Designing a minibinder for a heme NO-binding domain

The target is a heme NO-binding domain-containing protein from Persicobacter.

Target sequence: MKGIIFTEFLELVEDKFGFSVVDEIIEQSELPSEGIYTAVGTYNYKEMVSLVMNLQKQTDIPAITLMEVFGEHLFSRLAKLYPVFLNGVEDPIKFLMSLEDYIHVEVKKLYPEAELPSFDTELQKPDQLKMTYHSVRCLYPVAEGLIKGCFKHFESEVQITKNMITESGNKVEFIINKL

Starting binder: MIKVKILESVLLELLSAEAVEELAKQLPPGYIFELVESKDGGKYLEFVFPDANDITFEEALERFKEHLKKYPNYEEAVKIFERVLKRAFYRASR

Backbone model:
């Protein structure tokens, strides 16, 4: 997982909960990075899991909810940092369908060692997309948040239904309805 | 005394080893750089402020900014040092 993802997470935690919470979750997580991330550095995703679990302890907010809120925020941040990926795109469904064949290809050109989740997309109706999340990291709530952030960016309403294909959450099917 | 620690691997990613040594030489009197080895074999560069309680977070950050401006990764280096300093001063005050 790239260091910019951790930096964006810690900045959001500071903004929403204050610096004392940032200090506490770093201290409790015993991170190999010690909570210091370079933008292009690569770090173990388990550091993110530890940070989220300790944030749940500090705030009493479920980890799934924290990850969804983060994913929604992260989309808006990535859209500002990499606006080229949004050029000429006005529809969130079209953007999501381009994710594997365009966005992930371009990201790997910039970051050859990037570890990206896999998505299968199938347009079921003009306004309904089936999107299947695949990852050993089981961070599907972040993916759900990113989808919501995507629709918010394009000023579109969305309804998402998820089907847990595996109990572990390494394969999750999202039915995405543009309203 | 305020101790500021950063992993050597982070510094080598941002700056060369020669640039880190040059930065240490340009710090104001009373600042100390030390290479500290952890029990895991990981290495840290430790900044020690021996006159510690006479400097604010803002003053410490501004001094680092002035020295970092000449390195190619200036903007990211400032962000990293800001986070490290902020946490060190926070913990010293609690």
């Amino acid at each position: 997982m790239k260091g910019i993802i951790f930096t964006e997470f810690l900045e959001l935690v500071e903004d929403k909960f204050g610096f004392s919470v940032v200090d506490e979750i770093i201290e409790q997580s015993e991170l190999p990075s010690e909570g210091i991330y370079t933008a292009v550095g690569t770090y173990n995703y388990k550091e993110m899991v530890s940070l989220v679990m300790n944030l749940q302890k500090q705030t009493d907010i479920p980890a799934i909810t924290l990850m969804e809120v983060f994913g929604e925020h992260l989309f808006s941040r990535l859209a500002k940092l990499y606006p080229v990926f949004l050029n000429g795109v006005e529809d969130p469904i079209k953007f999501l369908m381009s994710l594997e064949d365009y966005i992930h290809v371009e990201v790997k050109k910039l970051y050859p060692e990037a570890e990206l989740p896999s998505f299968d997309t199938e347009l079921q109706k003009p306004d309904q997309l089936k999107m299947t999340y695949h990852s050993v990291r089981c961070l599907y709530p972040v993916a759900e948040g990113l989808i919501k952030g995507c629709f918010k960016h394009f000023e579109s309403e969305v309804q998402i239904t998820k089907n847990m294909i595996t109990e572990s959450g390494n394969k999750v099917e999202f039915i995405i309805n543009k309203l | 005394m305020i101790k500021v620690k950063i992993l050597e691997s982070v510094l080598l990613e941002l700056l060369s080893a020669e640039a880190v040594e040059e930065l240490a030489k340009q710090l104001p009197p009373g600042y100390i750089f030390e290479l500290v080895e952890s029990k895991d074999g990981g290495k840290y560069l430790e900044f020690v402020f021996p006159d510690a309680n006479d400097i604010t977070f803002e003053e410490a950050l501004e001094r680092f900014k002035e020295h970092l401006k000449k390195y190619p990764n200036y903007e990211e280096a400032v962000k990293i040092f800001e986070r490290v300093l902020k946490r060190a001063f926070y913990r010293a005050s609690r």

Every structure and binding outcome described here is a computational prediction, not a measurement.

1. The first mutant is E76A+R91A, both in binder helix 4. Glu76 touches target Thr38 and Ala39, hydrogen-bonding to the Ala39 backbone, while Arg91 forms salt bridges with target Asp23 and Glu27. Predicted affinity goes down, and the complex cannot be modelled reliably. Alanine can supply neither polar interaction, but either swap could be responsible. The starting design remains the current lead.

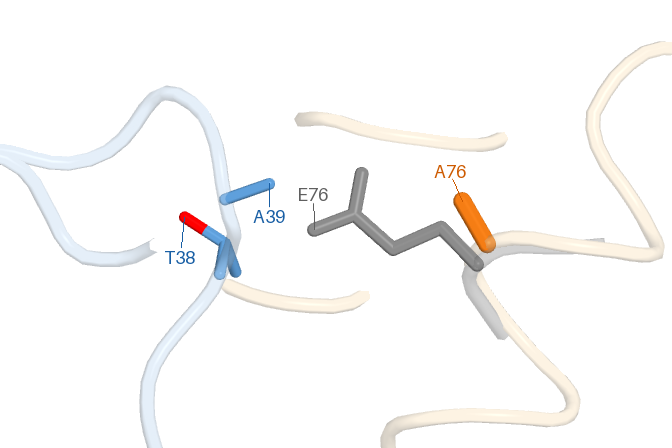
E76A beside target Thr38 and Ala39, with the old side chain in gray, the new one in orange and target residues in blue. Each close-up shows one of several predicted models, with close polar atoms joined by dashes; the text goes by what most predictions agree on, which may be fewer bonds.

2. In E13H+Y44K, binder Glu13 in helix 1 hydrogen-bonds to target Thr38 and the Gly41 backbone, and binder Tyr44 in strand 3 hydrogen-bonds to target Glu34. The pair is a neutral change for predicted binding and is not kept. His13 touches Thr38 without the hydrogen bonds, binder Leu14 loses contact with Thr38, and Lys44 forms a salt bridge with Glu34. Gains and losses may cancel.

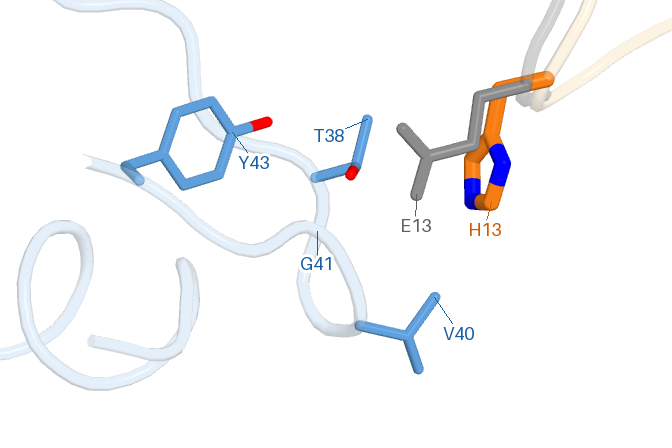
E13H near target Thr38, Val40, Gly41 and Tyr43.

3. Next is V10T+R87L. Binder Val10 in helix 1 rests against target Ile36. Binder Arg87 in helix 4 lies across target Phe19 and Ile26 and pairs with Asp23 and Glu27. Modelled binding is enhanced, and this mutant becomes the current lead. Thr10 only grazes Ile36 and Thr38, while Leu87 keeps the hydrophobic contacts without the salt bridges. Binder Arg83 now reaches Ile36, and Glu27 exchanges binder Arg91 for Arg94. Leucine may suit this greasy patch better than a charge does, though neither swap is tested alone.

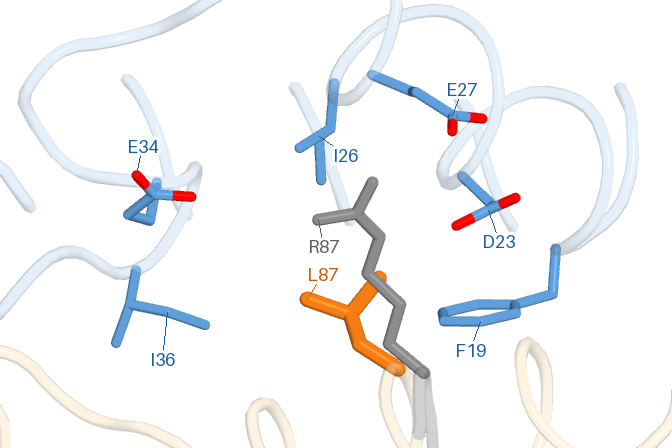
R87L among target Phe19, Asp23, Ile26, Glu27 and Ile36.

4. V84Y replaces a binder valine in helix 4 that sits against target Ile36. Predicted affinity falls steeply, and no dependable binding arrangement emerges. A tyrosine ring is probably too large for a space that valine fills.

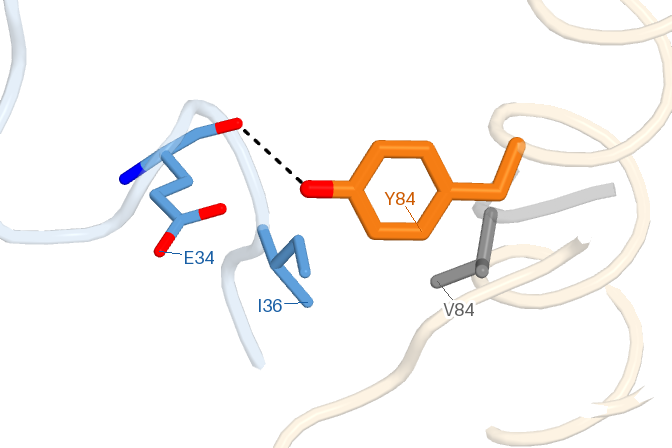
V84Y beside target Glu34 and Ile36.

5. R91F changes binder Arg91, which in the current lead forms a salt bridge with target Asp23. The swap is a major setback for predicted binding, leaving the binder's placement uncertain. Phenylalanine cannot pair with a carboxylate, so the lost positive charge is a likely cause.

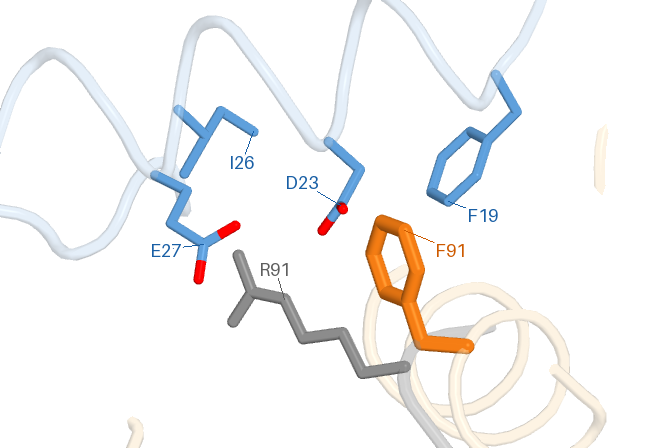
R91F laid onto the current lead's pose, near target Phe19, Asp23, Ile26 and Glu27.

6. I6Y+Y90W enlarges two binder residues: Ile6 in strand 1, which brushes target Ile36, and Tyr90 in helix 4, which lies against target Phe19, Ser20 and Asp23. Computed binding is greatly diminished, with no trustworthy model of the complex. Either larger side chain could crowd the interface, and this mutant cannot tell us which.

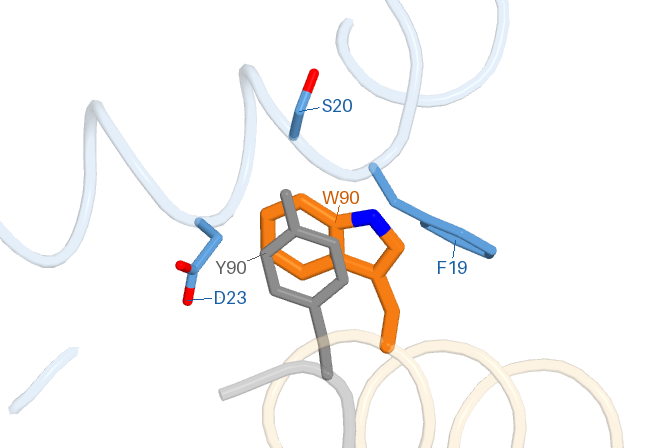
Y90W beside target Phe19, Ser20 and Asp23.

7. K86R changes a binder lysine in helix 4 that pairs with target Glu14 and leans on Phe19. Predicted affinity stays about the same, and the current lead keeps its lysine. Arginine reproduces these interactions, which suggests that a positive tip on a long aliphatic stem serves here in either form.

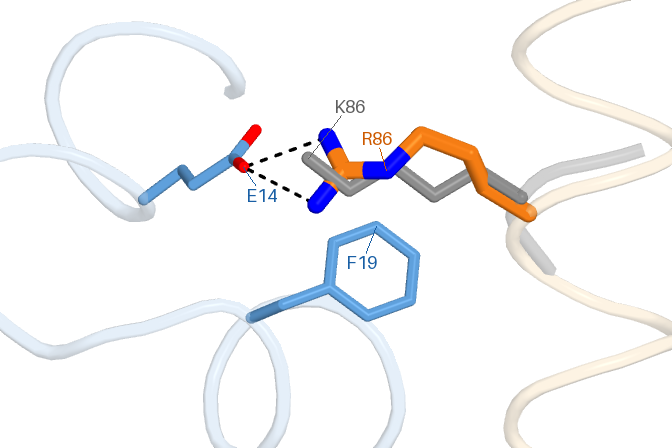
K86R with target Glu14 and Phe19.

8. In Y44W+R91Q, binder Tyr44 touches and hydrogen-bonds to target Glu34, and binder Arg91 pairs with target Asp23. Together the swaps are a severe setback for predicted binding, and the docking is unreliable. Glutamine is polar but uncharged, so the explanation offered for R91F could apply again. The bulkier tryptophan may also contribute.

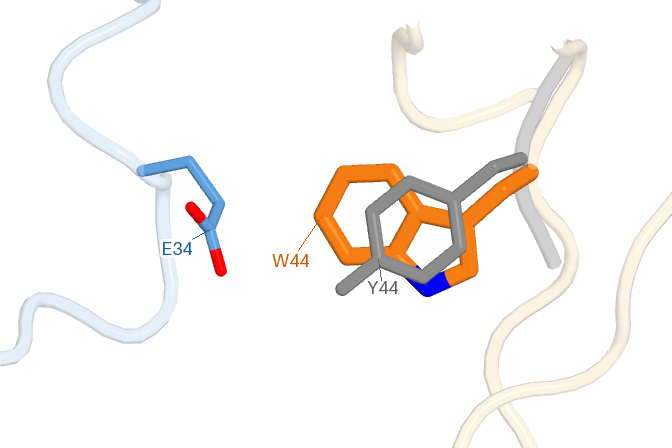
Y44W next to target Glu34.

9. E76M+R91M puts methionine at two binder positions: Glu76, which hydrogen-bonds to the backbone of target Ala39, and Arg91, the partner of target Asp23. Modelled binding is sharply diminished, and no convincing complex forms. Methionine offers length without charge or good hydrogen bonding. Because position 91 changes too, we cannot judge the value of Glu76 separately.

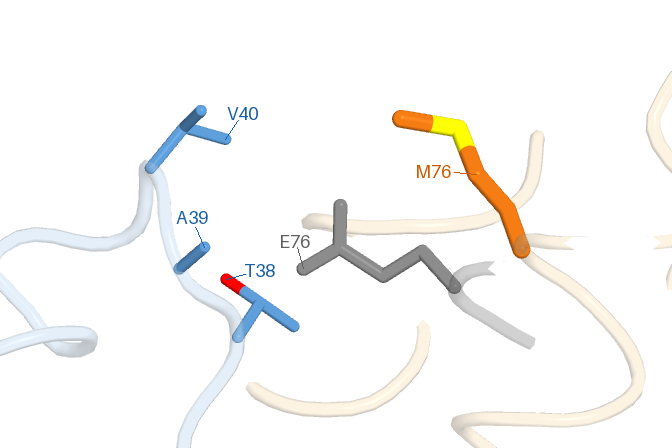
E76M laid onto the current lead's pose, near target Thr38, Ala39 and Val40.

10. Y90E changes the binder tyrosine that covers target Phe19, Ser20 and Asp23. Predicted affinity drops a long way, and the binder finds no well-defined position. Glutamate removes the aromatic surface and would bring a negative charge close to Asp23, both plausible penalties.

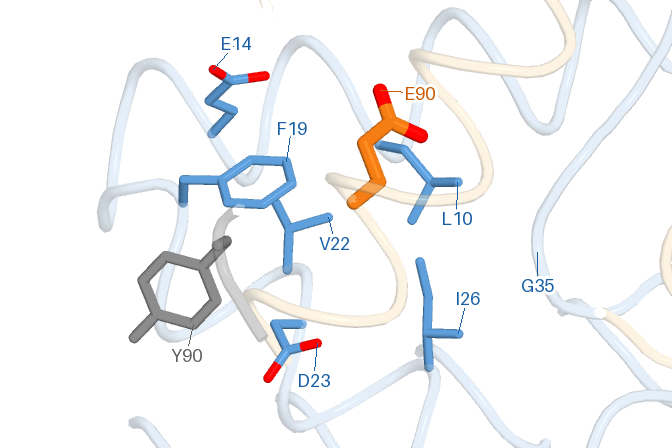
Y90E laid onto the current lead's pose, near target Glu14, Phe19, Val22 and Asp23.

11. Y90F removes only the hydroxyl from the same binder tyrosine, against target Phe19, Ser20 and Asp23. This is a neutral change for predicted binding and is not carried forward. Phe90 keeps those contacts, while binder Ile6 settles onto target Ile36 and binder Leu7 leaves target Ser33. Read alongside Y90E, this suggests that the six-membered ring matters and the hydroxyl is dispensable.

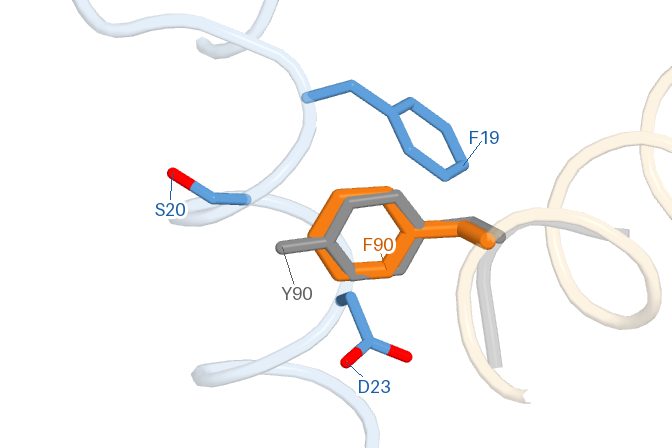
Y90F beside target Phe19, Ser20 and Asp23.

12. R83F changes binder Arg83 in helix 4, which in the current lead pairs with target Glu14 and touches Ile36. Computed binding is enhanced, making this the new current lead. Phe83 nestles among target Phe19, Val22, Ile26 and Ile36. Binder Ile6 also closes on Ile36, and binder Arg91 regains its salt bridge with target Glu27. Burying a ring in this hydrophobic pocket probably repays more than the lost charge pair, and Glu14 still has binder Lys86 as a partner.

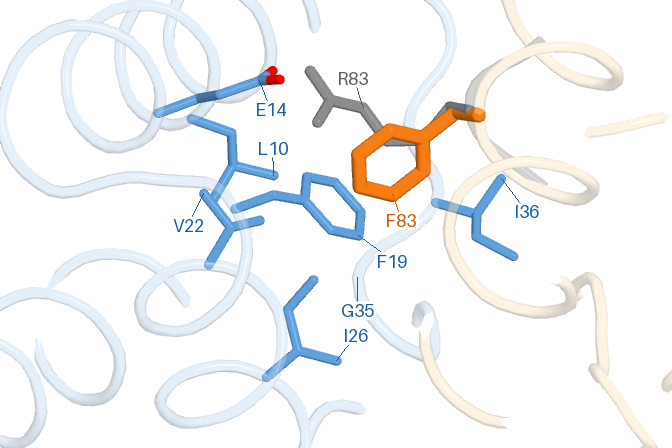
R83F among target Glu14, Phe19, Val22, Ile26 and Ile36.

13. R91H changes binder Arg91, now paired with both target Asp23 and Glu27. Predicted affinity goes down sharply, with no credible bound structure. Histidine is shorter and mostly uncharged at neutral pH, so it probably cannot engage these acids. Every mutant lacking Arg91 has fared worse in the predictions.

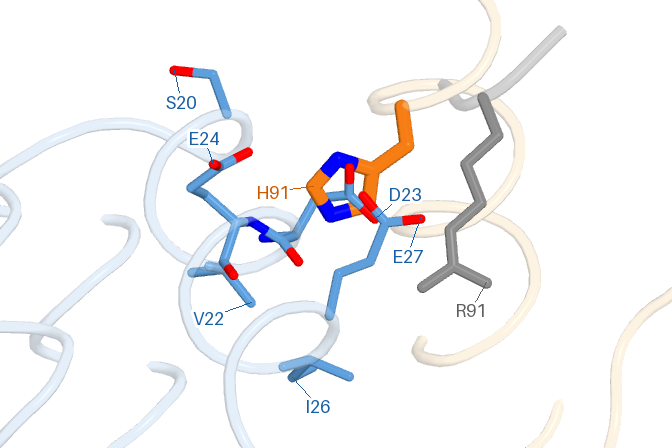
R91H laid onto the current lead's pose, near target Asp23, Glu24, Ile26 and Glu27.

14. A77L enlarges a binder alanine in helix 4 that has no consistent contact with the target. The swap is an improvement for predicted binding and joins the current lead. Leu77 makes no consistent target contact either, although neighbouring Glu76 now rests against target Thr38. The contacts do not really explain the gain; better packing within the binder is one possibility.

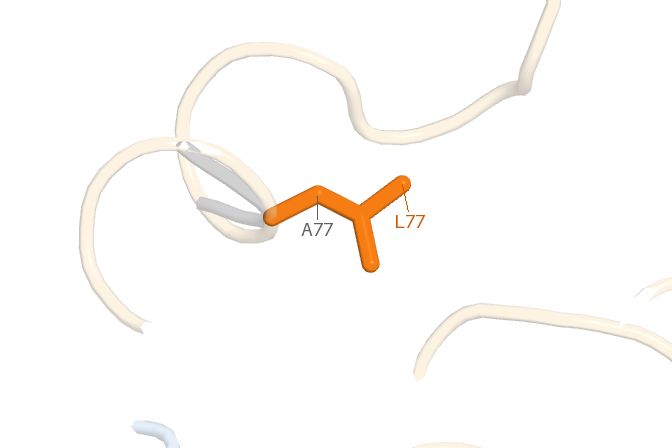
A77L, with no target residue close enough to be drawn.

15. T10I+E13L changes two residues in binder helix 1. In the current lead, Thr10 touches target Thr38 and hydrogen-bonds to Tyr43, while Glu13 lies against Thr38 and Gly41. Modelled binding is greatly diminished. Ile10 touches Tyr43 but cannot hydrogen-bond to it, and Leu13 only skims Thr38 and Gly41. Binder Tyr44 and Glu76 lose hydrogen bonds to the target's Pro32 backbone and Thr38, respectively, and binder Leu87 leaves target Ile36. This loop seems to prefer polar partners, though the effects of the swaps cannot be separated.

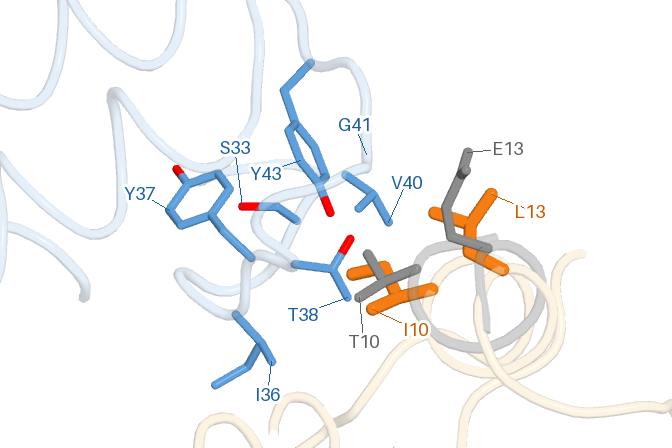
T10I+E13L beside target Ile36, Thr38, Gly41 and Tyr43.

16. L7Q changes a binder leucine in strand 1 that touches target Ser33. Predicted affinity is essentially unchanged, so the current lead stands. Gln7 keeps the Ser33 contact, although binder Glu76 no longer rests against target Thr38. Contact with a small polar residue apparently does not call for a hydrophobic side chain.

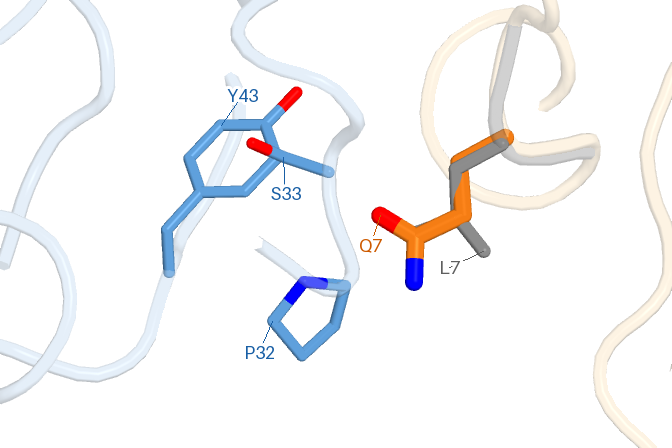
L7Q near target Pro32, Ser33 and Tyr43.

17. K86E reverses the charge of binder Lys86, which pairs with target Glu14 and touches Phe19. It is a large setback for predicted binding, and the complex cannot be placed with confidence. Glutamate would face another glutamate, turning attraction into likely repulsion. This fits the tolerance for arginine seen earlier.

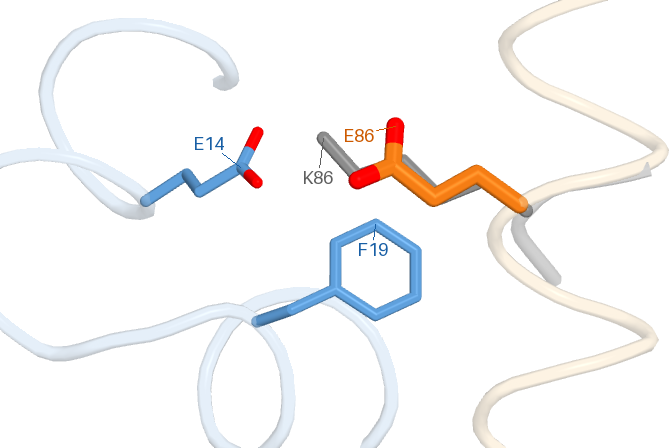
K86E laid onto the current lead's pose, with target Glu14 and Phe19.

18. F83I changes the binder phenylalanine seated among target Phe19, Val22, Ile26 and Ile36. Computed binding is diminished, and the swap is dropped. Ile83 makes only a glancing contact with Ile36, while binder Val84 loses Ile36 and binder Glu76 loses its packing against target Thr38. Hydrophobicity alone seems insufficient, since the shorter, branched side chain does not reach across the pocket.

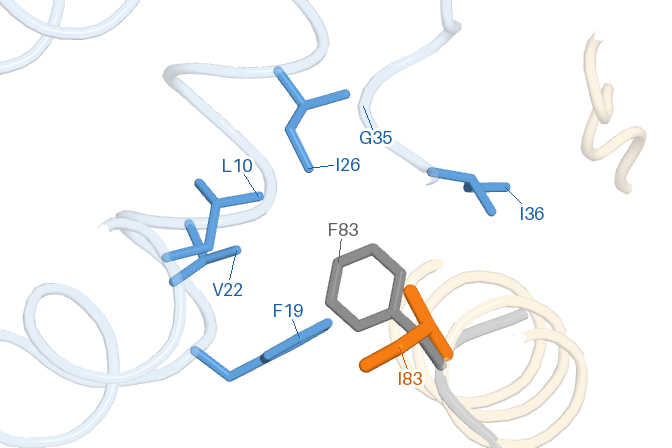
F83I among target Phe19, Val22, Ile26 and Ile36.

The best design is the lead from mutant 14, carrying V10T+A77L+R83F+R87L. It is predicted to bind far better than the starting design, and its interface is modelled with confidence.

Final binder: MIKVKILESTLLELLSAEAVEELAKQLPPGYIFELVESKDGGKYLEFVFPDANDITFEEALERFKEHLKKYPNYEELVKIFEFVLKLAFYRASR

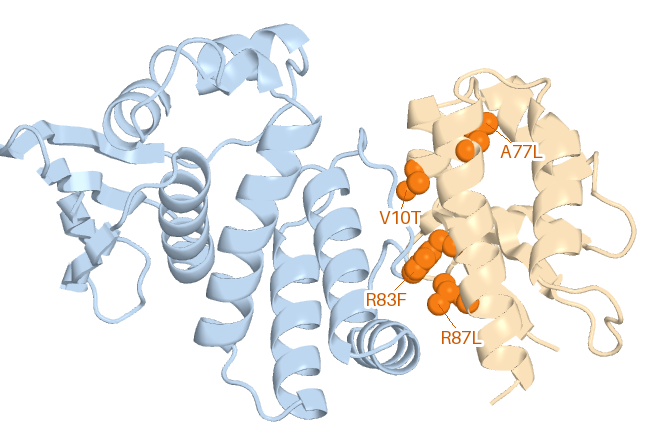
The whole final complex, with the target in pale blue, the binder in pale orange and side chains that differ from the start as orange spheres.

For this target, the predictions favor a hydrophobic center flanked by positive charges, supplied mostly by binder helix 4. Phenylalanine at binder position 83 fills the pocket formed by target Phe19, Val22, Ile26 and Ile36 better than arginine or isoleucine. Beside it, compact Val84 and Leu87 cover Ile36, with Leu87 also touching Phe19. Binder position 90 suits tyrosine or phenylalanine, against target Phe19, Ser20 and Asp23.

At the edges, the models favor lysine or arginine at binder position 86 for target Glu14, and arginine at 91 for target Asp23. Binder Arg94 also pairs with Asp23 and Glu27, although it is never varied. Binder Thr10, Glu13 and Glu76 meet the target loop from Thr38 to Tyr43, where polar side chains appear useful, on the evidence of paired swaps only. Leucine is favored over alanine at binder position 77 for reasons that remain unclear, and position 7 accepts leucine or glutamine.

The predictions argue against glutamate at binder positions 86 and 90, a bulky ring at 84, any of the tested replacements for Arg91, and making positions 10 and 13 hydrophobic together.